Client: Which surface of the target does this minibinder cover? The target is a DUF1902 domain-containing protein from Hyphomicrobiales.

Target sequence: MSEKLRVICYQDHGVWLAQALEHDICVQADSLDDLYGRLEVAVRLESESGGLDNIAPAPAHFQRMWDKKAGSYTPMSANSDHYEMALAA

Starting binder: SRKKFPEIKIPAKGKEMQREILKILKKLSPEERVDFLKEVAEENADSDGIIFLELDIDENGNLNFSFYFPIN

Predicted complex (target, then binder):
Amino acid sequence: MSEKLRVICYQDHGVWLAQALEHDICVQADSLDDLYGRLEVAVRLESESGGLDNIAPAPAHFQRMWDKKAGSYTPMSANSDHYEMALAA
Amino acid sequence: SRKKFPEIKIPAKGKEMQREILKILKKLSPEERVDFLKEVAEENADSDGIIFLELDIDENGNLNFSFYFPIN
């Protein structure tokens, strides 16, 4: 079974935090590289431990933050399947 | 810390930025693509302080990152 999580990363008092939206998973680190690694480990562990379905959504504040700001952003993936159409322009 | 891609400059404009990122991604290995997107996202976080991303979890438990970049 595949699943997609939206994640907000932000700083609070000099510490990076990553908060997933669909499931209340949060990690922190002193650098973004550490943050991404810790996020990956946390999501993998929760997915393996009993699946993400049992974890309630993040506090509503994060959904509101996404709704206010992410519309000014465009997604880009490392997956190569998405490149070909953009390069034709 | 040092940038992994110091010689690459990306114009900070919506579609033009997106096109330049995609051109660079096509030239990179899969590992380099993830690292590049992380570095670009970090640079844009400094302008606005927040990074938006998605994790895609496949049936085997593999995680794939998709990063969001400013349009404006």

Consultant: It covers two exposed strand edges and the helix surface nearby. The binder's first strand pairs with the target's backbone from Glu3 to Cys9, and its second pairs with Thr74 and Met76. Its side chains also meet target Tyr36, Glu40 and Trp66. Every structure and binding effect here is a computed prediction, not a measurement. Each candidate is compared with the template, the best design so far.

Client: What happens with F65Y and I71S in the binder?

Consultant: This candidate is expected to be a stronger binder and becomes the template. On the second strand, Tyr65 keeps the ring contact with target Tyr36, adds a hydrogen bond to target Glu40 and pairs with the backbone of target Ala78. In the terminal loop, Ser71 trades isoleucine's packing for hydrogen bonding to target Thr74. Both new hydroxyls have plausible partners, so either may help.

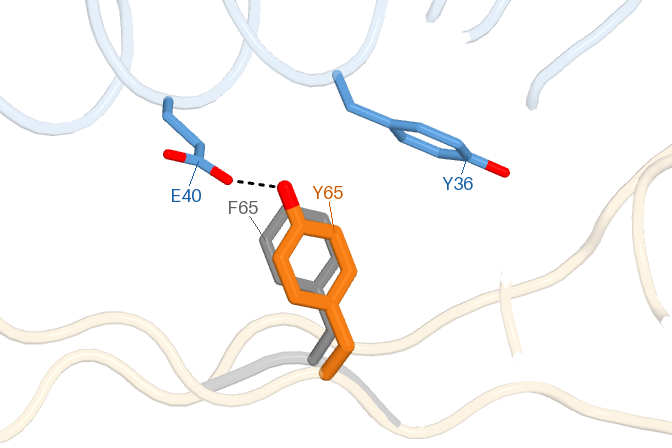
F65Y beside target Tyr36 and Glu40, with the old side chain gray, the new one orange and target residues blue. The close-ups each come from a single predicted structure, whose polar contacts are dashed; the discussion ignores those that don't recur across predictions.

Client: What about L37F, K38R and F52Y?

Consultant: A much weaker binder is expected. In the second helix, Phe37 adds contact with target Met76, and Arg38 stays on target Tyr36. On the first strand, Tyr52 loses target Ala70, while binder Tyr65 loses its packing. The bulkier side chains may fit poorly together.

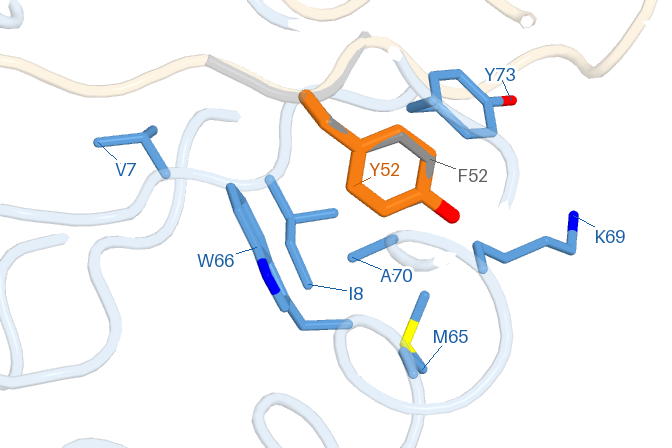
F52Y among target Ile8, Trp66, Lys69, Ala70 and Tyr73.

Client: And L63F?

Consultant: Predicted binding is essentially unchanged, so the template stays. On the second strand, the ring adds target Val43 to leucine's contacts with Glu40 and Arg44, but the binder loses its hold on target Met1 and Glu3. Those effects may cancel.

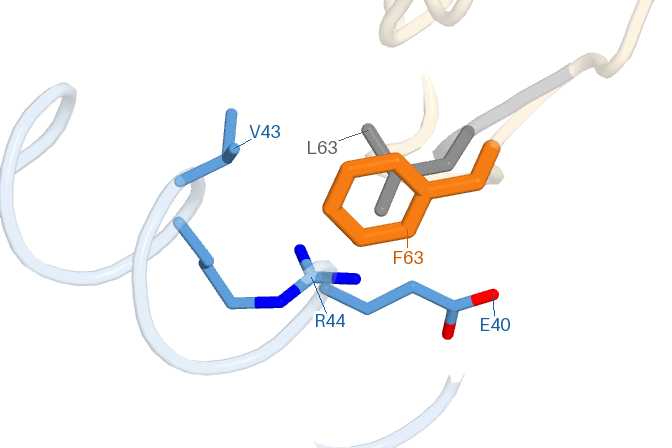
L63F near target Glu40, Val43 and Arg44.

Client: How do I50E and I57D fare?

Consultant: The candidate is expected to bind about as well as the template and is set aside. Loop residue Glu50 forms a salt bridge with target Lys69, which isoleucine only grazed. On the first strand, Asp57 gives up pairing with target Glu3 and packing on Val43, and bonds to target Met1 instead.

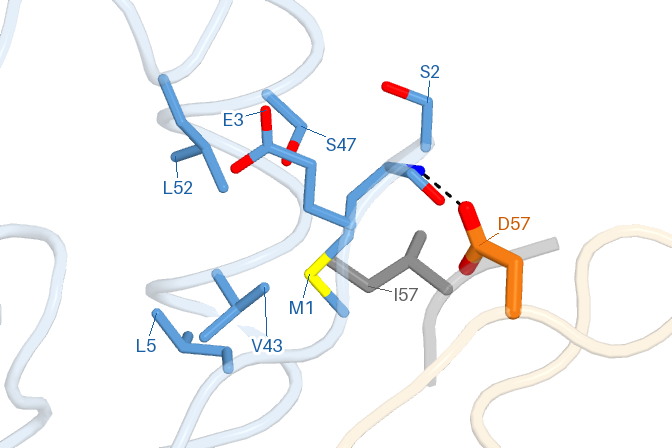
I57D near target Met1, Glu3 and Val43.

Client: What follows from L22W, R33L and F69V?

Consultant: They are expected to make a far weaker binder. In the first helix, Trp22 keeps target Tyr83 but loses Met76 and Leu87, and binder Gln18 comes away from target Thr74 and Met76. Leu33 adds target Tyr83, and Val69 keeps phenylalanine's contacts. Disturbed packing around target Met76 is a plausible cause.

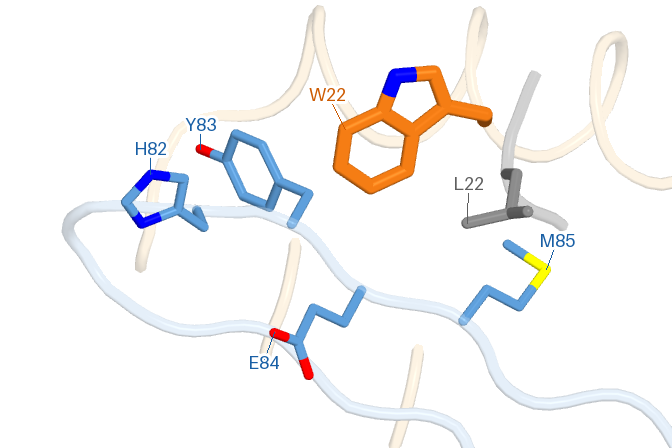
L22W near target His82, Tyr83 and Met85, with the old binder laid onto the new pose.

Client: Suppose the mutations are Q18R and K38I.

Consultant: That candidate is expected to be a weaker binder. In the first helix, Arg18 keeps target Met76 but loses glutamine's hydrogen bond to Thr74. Ile38 adds target Leu32 alongside Tyr36, while the binder's packing on target Glu40, Ser77 and Ala78 thins. The mutations' separate effects are unknown.

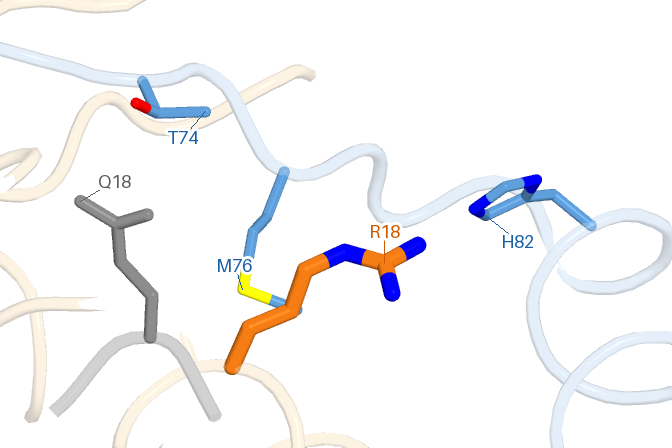
Q18R beside target Thr74, Met76 and His82.

Client: What does L53Y do?

Consultant: It is expected to give a stronger binder, which becomes the template. Position 53, on the first strand, keeps its backbone pairing and packing with target Val7, and the ring now reaches target Cys9 and Tyr36. It probably fills the space between the target's strand and helix better than leucine does.

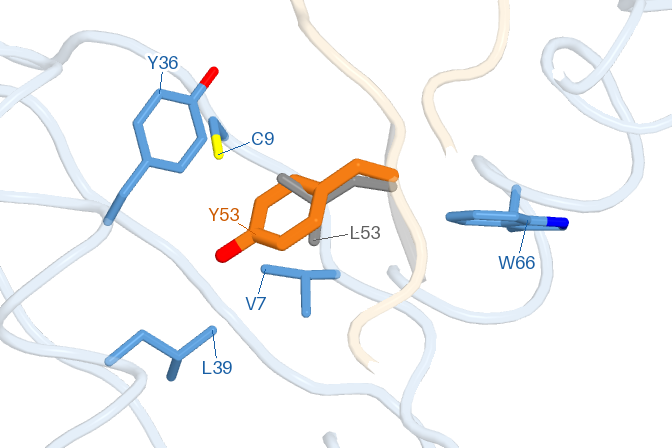
L53Y among target Val7, Cys9, Tyr36 and Leu39.

Client: And Y53N with Y68Q?

Consultant: Expect a much weaker binder. Asn53 retains the backbone pairing but loses all of tyrosine's packing, as might happen with a short polar side chain in a hydrophobic site. On the second strand, Gln68 still touches target Trp66, Tyr73 and Pro75, though losing that ring could also contribute.

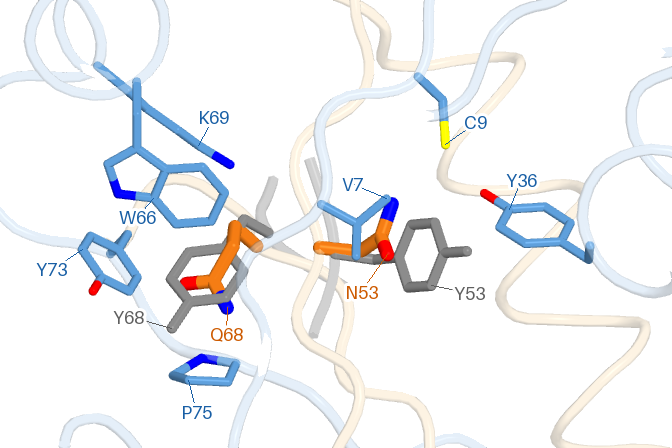
Y53N and Y68Q with target Val7, Cys9, Tyr36, Trp66, Tyr73 and Pro75.

Client: How about L55I?

Consultant: No real change in binding is expected, and leucine stays. This first-strand position still pairs with target Leu5, while its packing shifts from target Glu40 to Leu5 and Val43. Either hydrophobic shape seems acceptable.

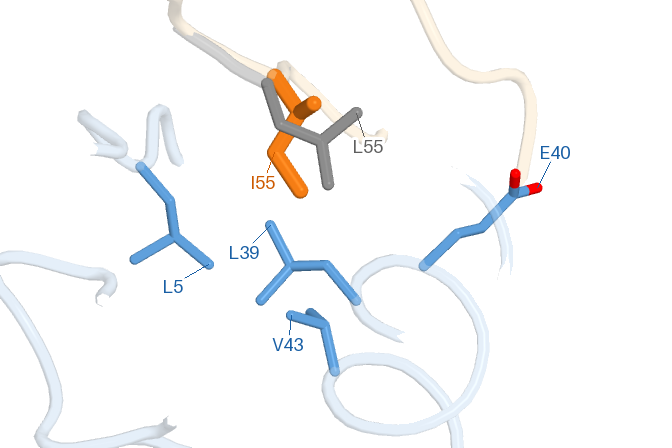
L55I among target Leu5, Leu39, Glu40 and Val43.

Client: What comes of I21V and L37V?

Consultant: The candidate is expected to be a far weaker binder. Both mutations shorten helix side chains that lie against target Met76. Val21 still reaches it, but Val37 keeps only target Ala78. Looser packing around the methionine may be the cost.

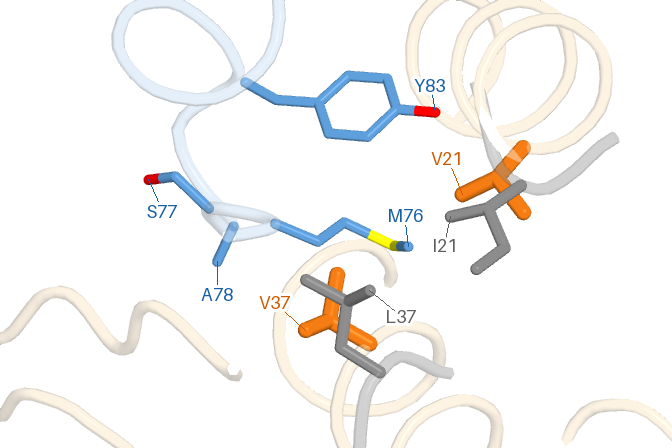
L37V and I21V near target Met76, Ser77, Ala78 and Tyr83.

Client: What about L37K, F52L and G61E?

Consultant: A considerably weaker binder is expected. Lys37 swaps packing on target Met76 and Ala78 for a hydrogen bond to the backbone of Ser77, bringing charge into a hydrophobic spot. Leu52 loses target Met65, and Glu61, on the second strand, keeps glycine's backbone bond to target Arg44. Binder Glu42 also approaches target Asp33, a like charge.

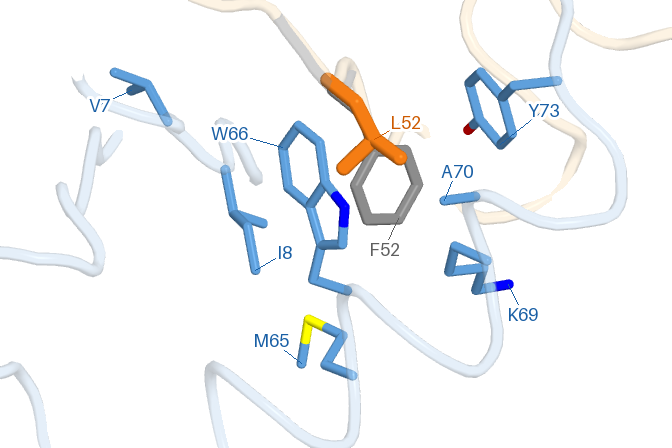
F52L among target Ile8, Met65, Trp66, Lys69 and Tyr73.

Client: And F52L alone?

Consultant: It is expected to be neither a stronger nor a weaker binder, so the template holds. Leucine loses target Met65 and Tyr73 but keeps Ile8, Trp66, Lys69 and Ala70. The ring seems dispensable, which points to L37K, G61E or the combination as the previous candidate's problem.

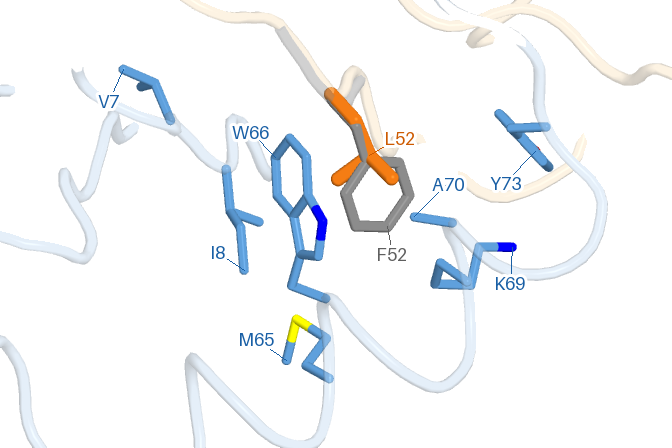
F52L with target Ile8, Met65, Trp66, Ala70 and Tyr73.

Client: What is the effect of D56E?

Consultant: Expected binding stays level, and the mutation is dropped. On the first strand, the longer glutamate rests against target Lys4, which aspartate only brushed. No salt bridge appears, and the extra contact seems to matter little.

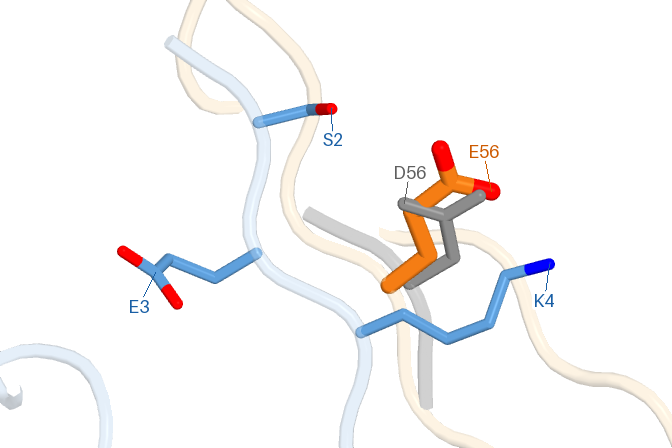
D56E beside target Ser2, Glu3 and Lys4.

Client: Now R33A, I50L and L55S?

Consultant: Together they are expected to yield a weaker binder. Position 33, in the second helix, has little target contact before or after, and Leu50 gains packing on target Tyr10, Met65 and Lys69. Ser55 keeps its backbone pairing but stops packing, and binder Ile57 lets go of target Glu3 and Val43. A small polar residue may leave this end of the strand poorly supported.

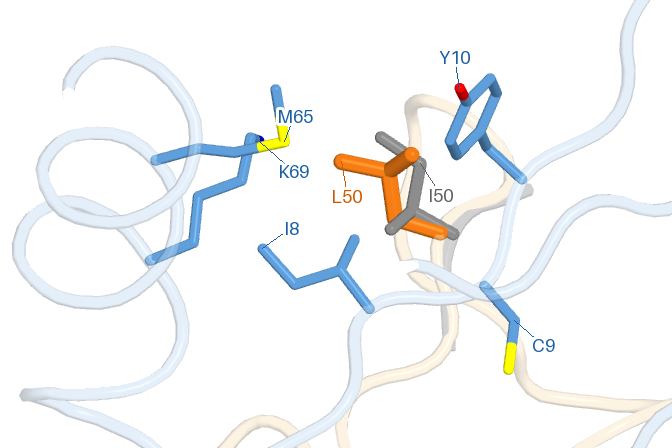
I50L near target Tyr10, Met65 and Lys69.

Client: How does R33V with S66K compare?

Consultant: This candidate is expected to be a weaker binder. Val33 remains marginal to the interface. On the second strand, Lys66 adds packing on target Pro75 but loses serine's hydrogen bond to Ser77. That bond also vanishes with L55I at no apparent cost, so its loss is an incomplete explanation.

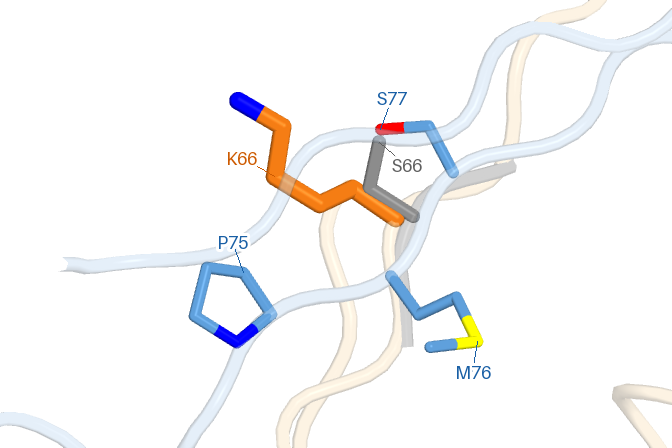
S66K beside target Pro75, Met76 and Ser77.

Client: What do K38E and L55M do?

Consultant: They are expected to produce a much weaker binder. Glu38 stays on target Tyr36 but replaces a positive charge with a negative one near target Asp33, where repulsion is likely. Met55 adds target Leu39 and Val43, while binder Tyr65 loses its hydrogen bond to target Glu40. Either mutation could be responsible.

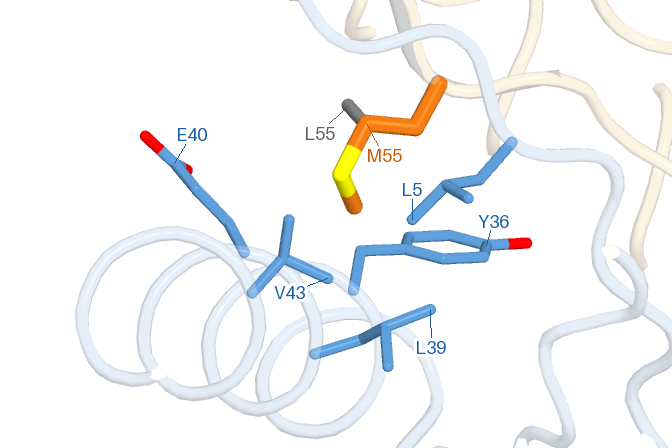
L55M among target Leu5, Leu39, Glu40 and Val43.

Client: And I21R, K38I and G49Q?

Consultant: The expectation is a far weaker binder. Arg21 has no lasting target contact where isoleucine lay against Met76, and binder Gln18 loses that methionine too. Ile38 keeps target Tyr36, and loop position 49 still only skims the target. Lost hydrophobic cover is a likely cause, though K38I may contribute.

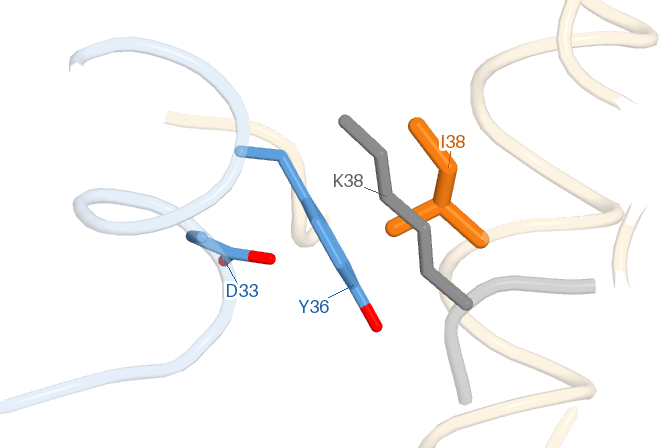
K38I beside target Asp33 and Tyr36.

Client: What about K38V, I51A and Y65I?

Consultant: A much weaker binder is expected, and its placement is too uncertain to describe new contacts. In the template, Lys38 and Tyr65 both lie against target Tyr36, Tyr65 bonds to target Glu40, and first-strand Ile51 rests on target Leu32. Shrinking them together may remove too much support along the target's helix.

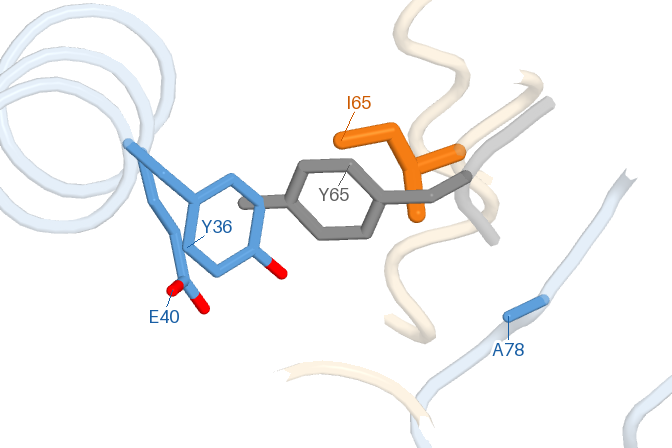
Y65I with target Tyr36, Glu40 and Ala78.

Client: How do Q18R, L22R and F52L turn out?

Consultant: This candidate is expected to be a stronger binder and becomes the template. Arg18 loses glutamine's hydrogen bond but packs on target Thr74 and Met76. Arg22 keeps leucine's contact with Met76, perhaps through its long hydrocarbon stem, and Leu52 again gives up target Met65 and Tyr73. These contacts don't explain the gain. F52L alone makes no difference, so the arginines or the combination may be responsible.

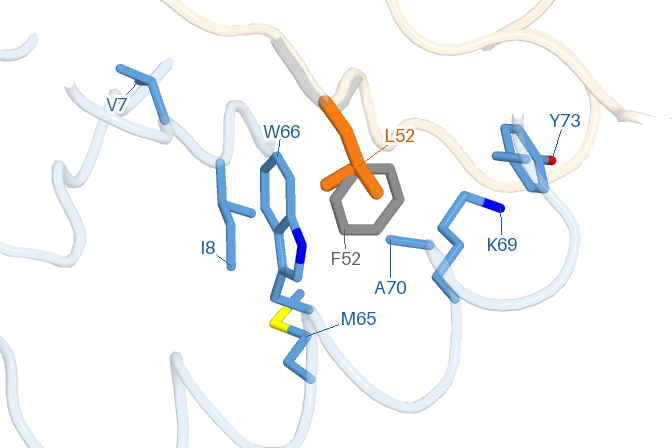
F52L among target Ile8, Met65, Trp66, Lys69, Ala70 and Tyr73.

Client: Which design is best overall?

Consultant: That last candidate, which is expected to be a much stronger binder than the starting design and has a confidently modelled interface. It carries Q18R, L22R, F52L, L53Y, F65Y and I71S.

Final binder: SRKKFPEIKIPAKGKEMRREIRKILKKLSPEERVDFLKEVAEENADSDGIILYELDIDENGNLNYSFYFPSN

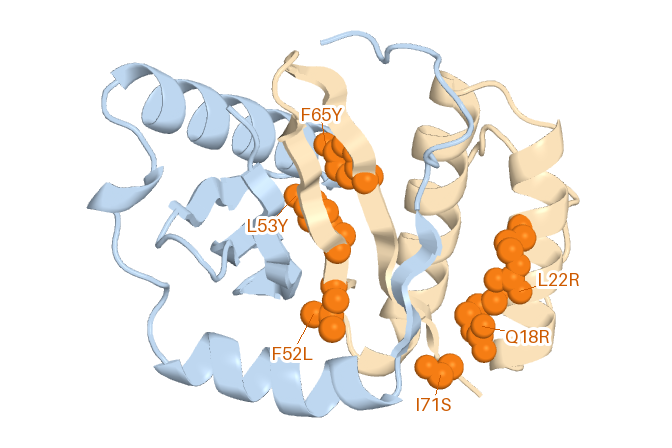
The final complex, with the target pale blue, the binder pale orange and side chains that differ from the start as orange spheres.

Client: What does this target want from a binder?

Consultant: The predictions favor backbone pairing along both target strand edges, supported by well-fitted side chains. The clearest preference is binder Tyr53 against target Val7, Cys9 and Tyr36, the only gain traced to a single mutation. The best design also has hydroxyls where the target offers partners, with binder Tyr65 meeting target Glu40 and binder Ser71 meeting target Thr74.

Around target Met76, the predictions favor keeping binder Ile21 and Leu37, while arginine fits at 18 and 22 in the final combination. They also favor retaining binder Ile51 on target Leu32, Tyr68 on target Trp66 and Lys38 on target Tyr36. Other binder positions accept a choice of hydrophobic residue: phenylalanine or leucine at 52 and 63, and leucine or isoleucine at 55.

The predictions argue against shortened or charged side chains at binder 21 and 37, small polar ones at 53 and 55, extra bulk at 22 or 37, and negative charge near target Asp33. These warnings come from combined mutations, so each is tentative.